Substitutions in an antibody Fv against a sulfur carrier protein

The target was the molybdopterin synthase sulfur carrier subunit from Blastopirellula.

Target sequence: MARNNPMQIIIPTSLRSSAEGNSDIDVDAASVAEALEKAFVQFPDLKHSLMDDAGMLRSHINLFVNDRNIRNLDGDATKLGAGDELLILGALAGG

Starting Fv, with heavy (H:) and light (L:) chains each numbered sequentially: VH: DVQLQESGPSLVKPSQTLSLTCSVTGDSIEYGKWSWIRKFPGNRLEYMGYVRIFDMTYYNPSLKSRISITRDTSKNQYYLDLNSVTTEDTATYYCANLRPGYWGQGTLVTVSA VL: DIVLTQSPATLSVTPGNSVSLSCRASQSVRARLHWYQQKSHESPRLLIKAASHRMSGIPSRFSGSGSGTDFTLSINSVETEDFGMYFCQQSRSLNPTFGGGTKLEIK

Structure prediction before any mutation:
Amino acid sequence: MARNNPMQIIIPTSLRSSAEGNSDIDVDAASVAEALEKAFVQFPDLKHSLMDDAGMLRSHINLFVNDRNIRNLDGDATKLGAGDELLILGALAGG
Amino acid sequence: DVQLQESGPSLVKPSQTLSLTCSVTGDSIEYGKWSWIRKFPGNRLEYMGYVRIFDMTYYNPSLKSRISITRDTSKNQYYLDLNSVTTEDTATYYCANLRPGYWGQGTLVTVSA
Amino acid sequence: DIVLTQSPATLSVTPGNSVSLSCRASQSVRARLHWYQQKSHESPRLLIKAASHRMSGIPSRFSGSGSGTDFTLSINSVETEDFGMYFCQQSRSLNPTFGGGTKLEIK
């Protein structure tokens, strides 16, 4: 049975070449971890841009669910619902 | 419990700047896309733009040279400035947050000589 | 911009009958299509988000379906409180756009 949690991942300009130029990705996901996994299946180069060799999010990458940093939520286990937005940002000073 | 309320003038002269305030209660404007949307006579809705975390903005290209959306998180308010208005800017202006679908009551602004 | 075309522009219905309202997008919005109701002298009220997700407090007689470019809002057994304007809105593109609306009125 297909899950009905369509949500959007927003790709910063600096990483769009790793997503074939797309500014955003639509996935059906119930958690940040699932959203990232599905994004990486579609765009493997995006995984290399966001994750280190140990499989951890690179330290300069910040993820926001509806503008809340996931570090202040449940990290990659943070739940997602239909219409939610996962915003990917690099260093905060650059926006 | 979230309420958005527009305030500002109901009549503005051509060539002036239209300035509106949205006051928000029940949620912090620090997070989310805090938007302005207007409804023209004849029921056409136009998305004008938003302000969000880190004061990042998006503006509808049709308004880009004339629009500014700003916020004051300490007052929990955000603002619209629309420069150089004409009679074609006559509309009901709404503040809104489309996720999850909050709208203010709307305020009619008439641009007339 | 993604153009949303709603049809019909006006729909006259006797209370108790069922209706369907159409929204067609000029290009795929996947499932990022939302339905609003706006009654006279009120602000828009979100009924359905993401094509088919009914908002809390919305009567079960309202349902949404579709994906891609063709979307439908269905109202089973229309009640007198349902008359008003209905708008679709897409959030797939950076510039959200709205349809021109369908006026639901008493026959």
């Amino acid at each position: 049975m297909a899950r009905n949690n369509p949500m959007q991942i927003i790709i910063p300009t600096s990483l769009r070449s790793s997503a074939e130029g797309n500014s955003d990705i639509d996935v059906d996901a119930a958690s940040v971890a699932e959203a990232l996994e599905k994004a990486f299946v579609q765009f493997p180069d995006l995984k290399h841009s966001l994750m280190d060799d140990a499989g951890m999010l690179r330290s300069h990458i910040n993820l926001f669910v509806n503008d809340r940093n996931i570090r202040n939520l449940d990290g990659d286990a943070t739940k997602l619902g239909a219409g939610d937005e996962l915003l990917i940002l690099g260093a905060l000073a650059g926006g | 419990d979230v309420q958005l309320q527009e305030s500002g003038p109901s009549l503005v002269k051509p060539s002036q700047t239209l300035s509106l305030t949205c006051s928000v209660t029940g949620d912090s404007i620090e997070y989310g896309k805090w938007s302005w949307i207007r409804k023209f006579p004849g029921n056409r809705l136009e998305y004008m733009g938003y302000v969000r975390i880190f004061d990042m903005t998006y503006y509808n290209p049709s308004l880009k040279s004339r629009i500014s959306i700003t916020r004051d998180t300490s007052k929990n308010q955000y603002y619209l400035d629309l420069n150089s208005v004409t009679t074609e800017d006559t509309a009901t202006y709404y503040c809104a947050n489309l996720r999850p679908g909050y709208w203010g009551q709307g305020t009619l602004v008439t641009v007339s000589a | 911009d993604i153009v949303l075309t709603q049809s019909p522009a006006t729909l006259s219905v006797t209370p108790g009958n069922s209706v369907s309202l159409s929204c067609r997008a000029s290009q795929s919005v996947r499932a990022r299509l939302h339905w609003y109701q706006q009654k006279s002298h009120e602000s828009p009220r979100l009924l359905i988000k993401a094509a088919s997700h009914r908002m809390s407090g919305i009567p079960s007689r309202f349902s949404g379906s579709g994906s891609g470019t063709d979307f439908t809002l269905s109202i089973n057994s229309v009640e007198t409180e349902d008359f008003g304007m209905y708008f679709c809105q897409q959030s797939r593109s950076l510039n959200p756009t709205f349809g021109g609306g369908t006026k639901l009125e008493i026959k």

All structures and changes in binding were computed, not measured.

Round 1 combined L:R32Y with L:A50P. L:R32 had packed against and hydrogen-bonded to target Q8 (target residues carry no prefix), while L:A50 grazed P6 and A82. Relative to the parent sequence, the pair left the predicted association about the same and was dropped. The tyrosine kept the Q8 packing and hydrogen-bonded to D26 and the M7 backbone, and the proline rested against P6 and A82. These added contacts brought no evident benefit.

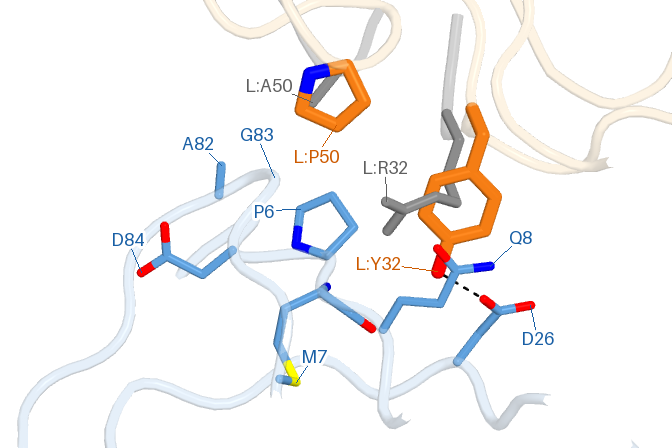
L:R32Y and L:A50P near target P6, M7, Q8, D26 and A82, with old side chains gray, new ones orange and target residues blue. Throughout, dashed lines are the polar contacts of just the one model drawn; the text counts only contacts that most of the models share.

Round 2 tried H:Y31K and H:R99E. H:Y31 had lain against D67 and R68, and H:R99 had hydrogen-bonded to the G83 backbone. With these substitutions, the Fv was predicted to be a looser partner. The lysine kept the packing but put positive charge beside R68, the glutamate only brushed G83, and H:I53 lost its backbone hydrogen bond to D67. Both repulsion and lost bonds may have contributed.

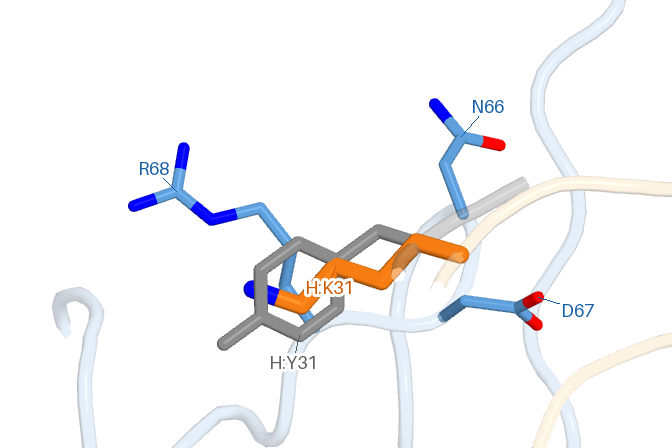
H:Y31K beside target N66, D67 and R68.

Round 3 introduced H:R52K and L:R30E. H:R52 had formed salt bridges with D67 and E85, and L:R30 with D26. The variant showed greatly reduced predicted binding and could not be placed reliably on the target. Lysine may not span neighboring carboxylates as arginine's broad guanidinium group can, and glutamate would probably repel D26.

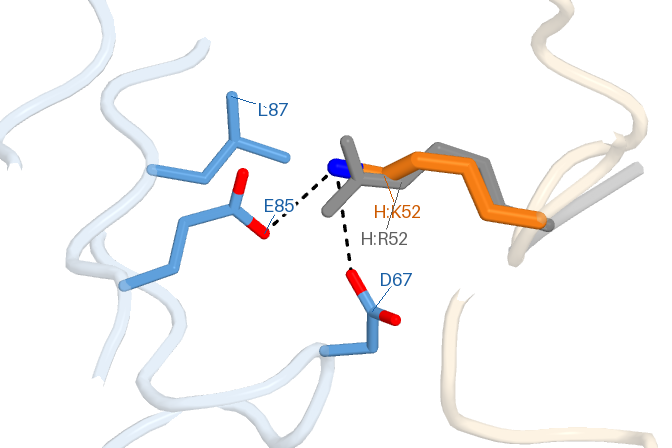
H:R52K with target D67, E85 and L87.

Round 4 paired H:I53R with L:R32N. H:I53 had held D67 through packing and a backbone hydrogen bond, and L:R32 had engaged Q8. Compared with the parent sequence, the substitutions sharply weakened the modelled association. No dependable complex emerged, so contacts could not show which was responsible.

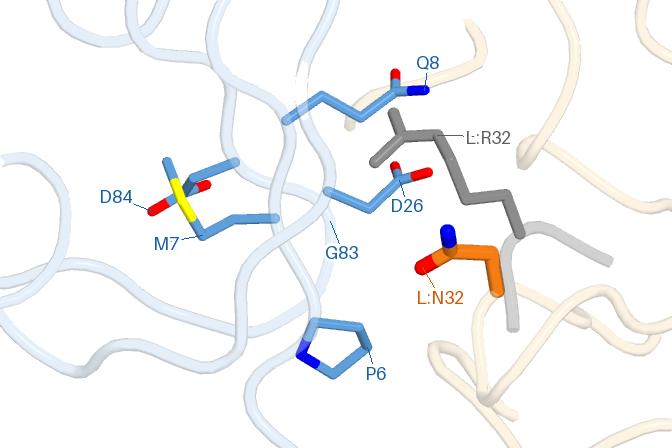
L:R32N near target P6, Q8 and D26.

Round 5 made H:R52N and H:R99S, replacing the arginine that bridged D67 and E85 and the one bonded to G83. The Fv became a far looser partner in the prediction, with no trustworthy binding geometry. Short, neutral side chains probably lacked the reach and charge suited to this acidic patch.

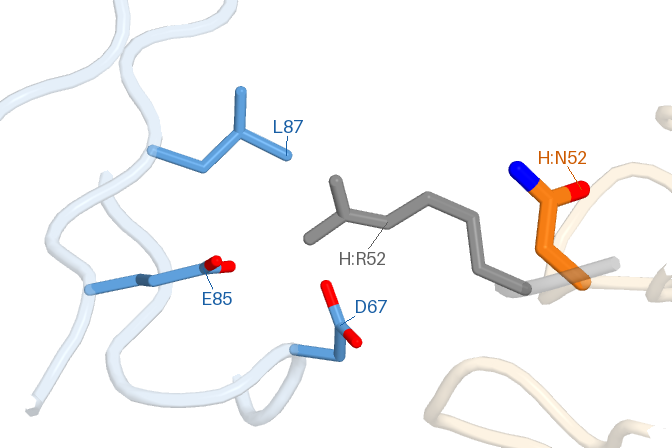
H:R52N beside target D67, E85 and L87.

Round 6 tested L:H53N and L:M55A. L:H53 had hydrogen-bonded to N4 and packed against N4 and A82, whereas L:M55 had no persistent contact. The variant showed essentially unchanged predicted binding and was not kept. The asparagine only skimmed N4 and A82, suggesting that the histidine's contacts contributed little.

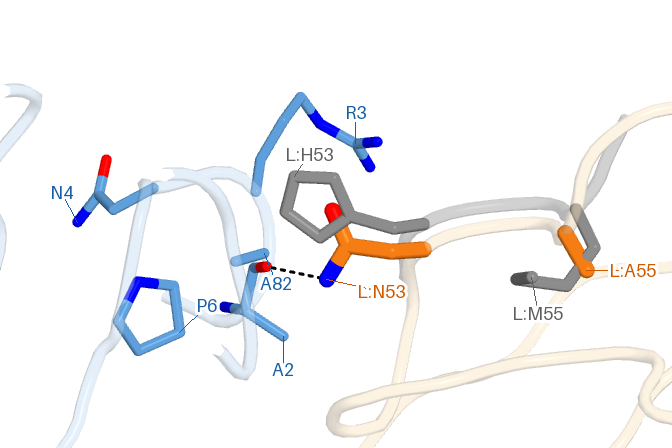
L:H53N and L:M55A with target N4, P6 and A82.

Round 7 applied H:G32D and L:R32H, still to the starting sequence. The backbone of H:G32 had hydrogen-bonded to D67, and L:R32 had contacted Q8. Together the substitutions strengthened the predicted association, and the variant became the parent sequence. The aspartate preserved the backbone bond, while the histidine packed against Q8 and D26 and hydrogen-bonded to D26. L:A50 settled against P6, and H:R99 exchanged its G83 bond for packing on N66. The compact histidine may have fitted this strand surface well, but tyrosine had also bonded to D26 without a gain, so that bond alone was an insufficient explanation.

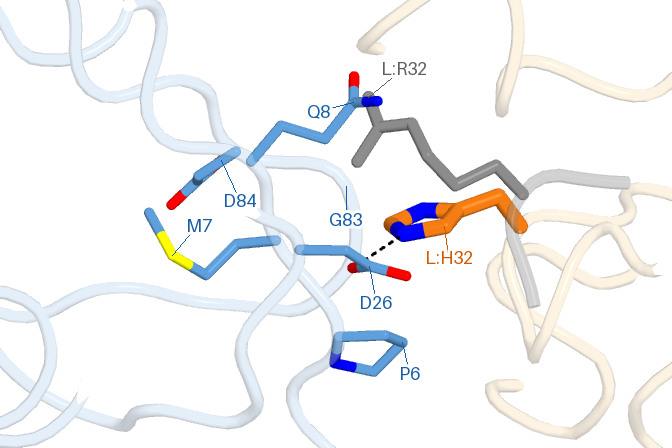
L:R32H among target P6, M7, Q8 and D26.

Round 8 combined H:D32L and H:F54L. H:D32 had bonded to D67 through its backbone, and H:F54 had lain against F64 and L89. These substitutions were predicted to make the Fv a looser partner. H:L32 kept the bond and touched N66, but H:L54 left F64 and scarcely reached L89. The packing recently gained by H:R99 and L:A50 also disappeared. Leucine plausibly covered the hydrophobic patch less well than an aromatic ring.

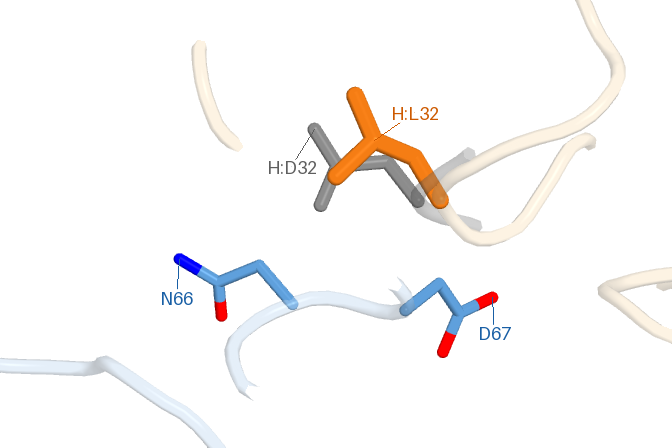
H:D32L next to target N66 and D67.

Round 9 introduced L:R30F and L:H53D. L:R30 had formed a salt bridge with D26, and L:H53 had rested on A82. The variant showed reduced predicted binding. The phenylalanine packed against D26 and the aspartate hardly met A82, while L:R92 gained packing on D26 and L:H32 lost it. A nonpolar ring was probably a poor neighbor for that carboxylate.

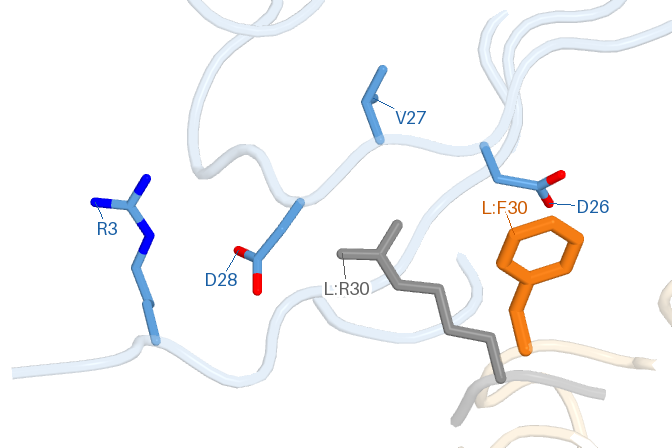
L:R30F near target R3, D26 and D28.

Round 10 tried H:T57I and L:M55V, at positions with no lasting target contact. Relative to the parent sequence, they strengthened the computed association, and both were carried forward. Neither new residue made steady contact, so the contacts did not explain the gain. An indirect effect on loop shape was possible.

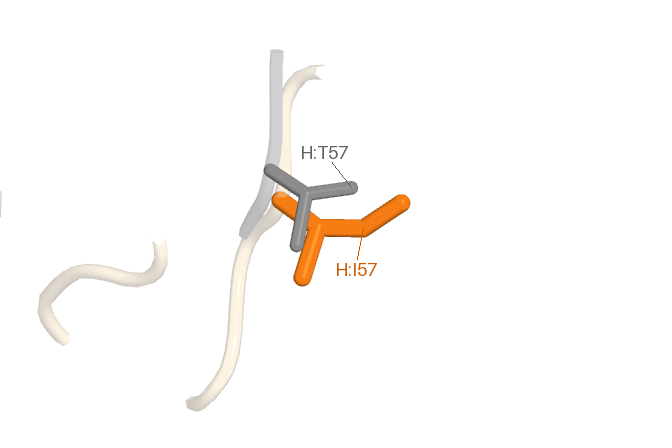
H:T57I, with no target residue close enough to be drawn.

Round 11 paired H:R52K with L:A31M. H:R52 had bridged D67 and E85, and L:A31 had packed against P6. So altered, the Fv was expected to be a much looser partner. The lysine retained only the D67 salt bridge, H:K33 lost its bridge to E85, and H:I53 lost its F64 packing and D67 hydrogen bond. The methionine lay against D26, and L:K49 engaged A82. The losses suggested that arginine organized a network that positive charge alone could not sustain, although the methionine may have shared responsibility.

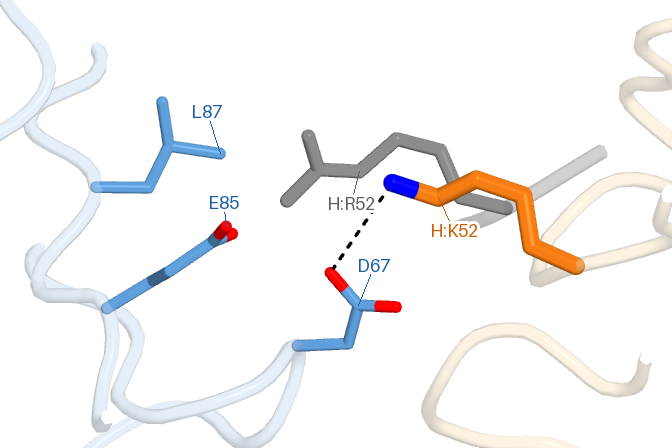
H:R52K near target D67, E85 and L87.

Round 12 made H:R52D and H:I53R. The arginine had paired with D67 and E85, and the isoleucine had contacted F64 and D67. The variant showed severely reduced predicted binding and gave no reliable complex. Aspartate would probably repel both target carboxylates, and an arginine one position along apparently could not compensate.

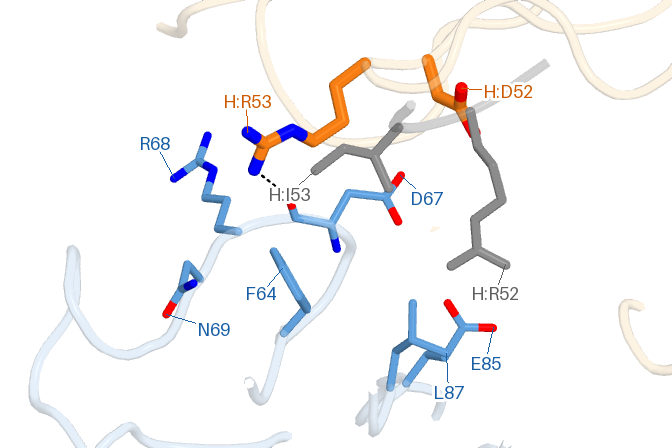
H:R52D and H:I53R with target F64, D67, R68 and E85.

Round 13 tested H:P100N and L:R30T. H:P100 had no steady contact, and L:R30 by then only packed against D26. The pair strengthened the predicted association and entered the parent sequence. The threonine both packed against D26 and hydrogen-bonded to it, although L:H32 lost its packing there. A short hydroxyl-bearing side chain may have suited the carboxylate. The asparagine made no lasting contact, but could have acted through its loop.

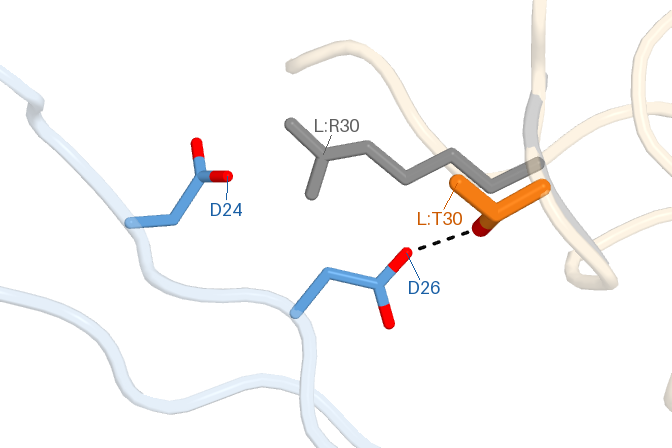
L:R30T beside target D24 and D26.

Round 14 combined H:R52F with the framework substitution L:K49M. H:R52 had still bridged D67 and E85, while L:K49 merely grazed A82. The resulting Fv was modelled as a far looser partner, with no well-defined placement. Loss of the salt bridges seemed the likelier cause, since phenylalanine offers neither charge nor a side-chain hydrogen-bond donor.

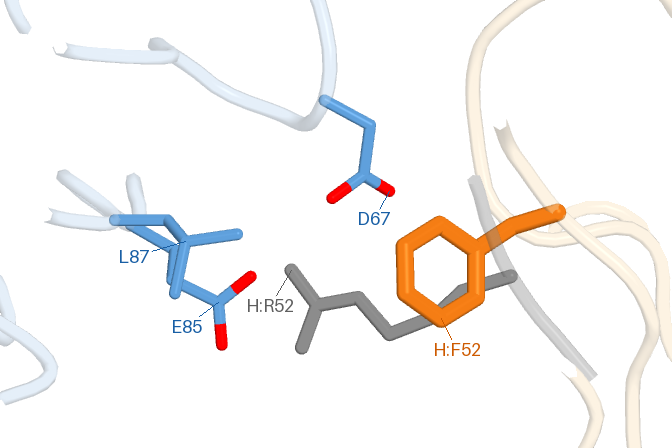
H:R52F with target D67, E85 and L87.

Round 15 introduced H:M56K and H:R99I. H:M56 had brushed L87 and L89, while H:R99 had come to hydrogen-bond to N66 and form a salt bridge with D84. The variant showed much lower predicted binding. The lysine packed against L89, and the isoleucine only against G83. Removing polar contacts and placing a charge beside leucine could both have been costly.

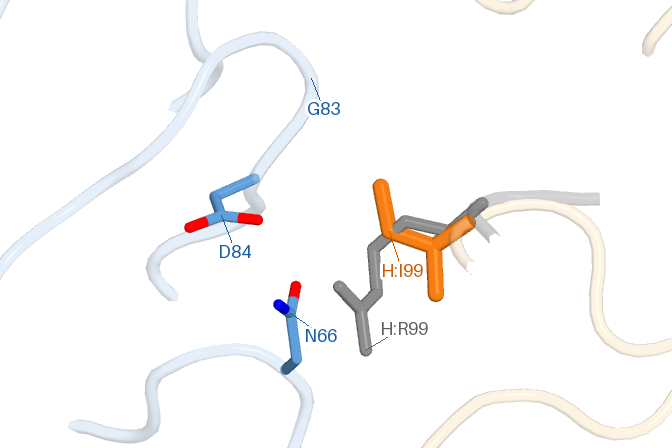
H:R99I near target N66, G83 and D84.

Round 16 tried H:R52S and the reversion L:H32R. H:R52 had held D67 and E85, and L:H32 had packed along P6, M7 and Q8 while hydrogen-bonding to D26. Relative to the parent sequence, the pair greatly weakened the predicted association, leaving no credible bound structure. Because the starting Fv had accommodated L:R32, the serine was the more probable cause.

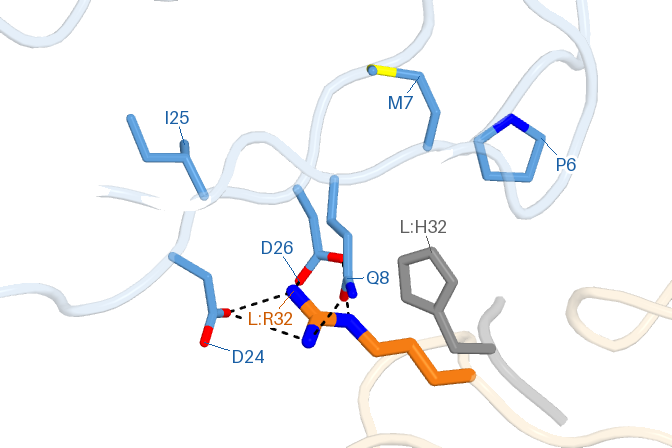
L:H32R beside target P6, M7, Q8 and D26.

The best design was the one from round 13, carrying H:G32D, H:T57I, H:P100N, L:R30T, L:R32H and L:M55V. It was predicted to bind far better than the starting Fv, through a confidently modelled interface.

Final sequence: VH: DVQLQESGPSLVKPSQTLSLTCSVTGDSIEYDKWSWIRKFPGNRLEYMGYVRIFDMIYYNPSLKSRISITRDTSKNQYYLDLNSVTTEDTATYYCANLRNGYWGQGTLVTVSA VL: DIVLTQSPATLSVTPGNSVSLSCRASQSVTAHLHWYQQKSHESPRLLIKAASHRVSGIPSRFSGSGSGTDFTLSINSVETEDFGMYFCQQSRSLNPTFGGGTKLEIK

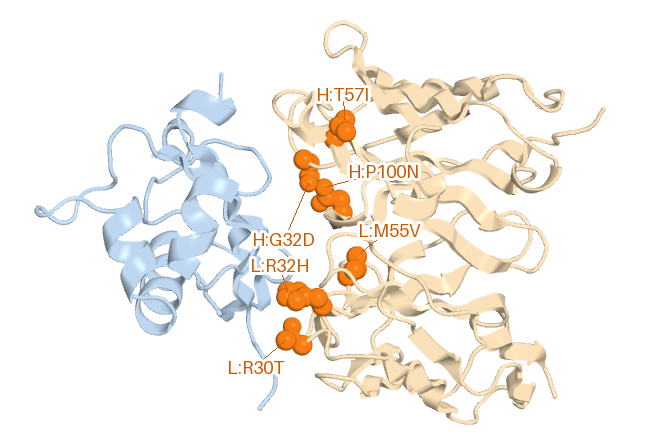
The whole final complex, with the target pale blue, the binder pale orange and side chains that differ from the start as orange spheres.

Overall, the predictions favored positive heavy-chain residues facing the target's acidic groups: H:R52 at D67 and E85, H:K33 at E85, and H:R99 at D84 and nearby N66. Around them, they favored aromatic or hydrophobic packing, with H:Y31 against D67 and R68, H:I53 against F64, and H:F54 against F64 and L89. The backbones of H:D32 and H:I53 also held D67. On the light chain, the preferred residues near D26 were compact hydrogen-bonding ones, L:T30 and L:H32, accompanied by salt bridges from L:R92 to D24 and D26.

Because substitutions always came in pairs, individual preferences remained inferences. The change the predictions most consistently disfavored was replacing H:R52, even with lysine. They also argued against replacing H:R99, shrinking H:F54, placing positive charge beside R68 or the hydrophobic patch, and presenting D26 with an acidic or nonpolar side chain at L:30.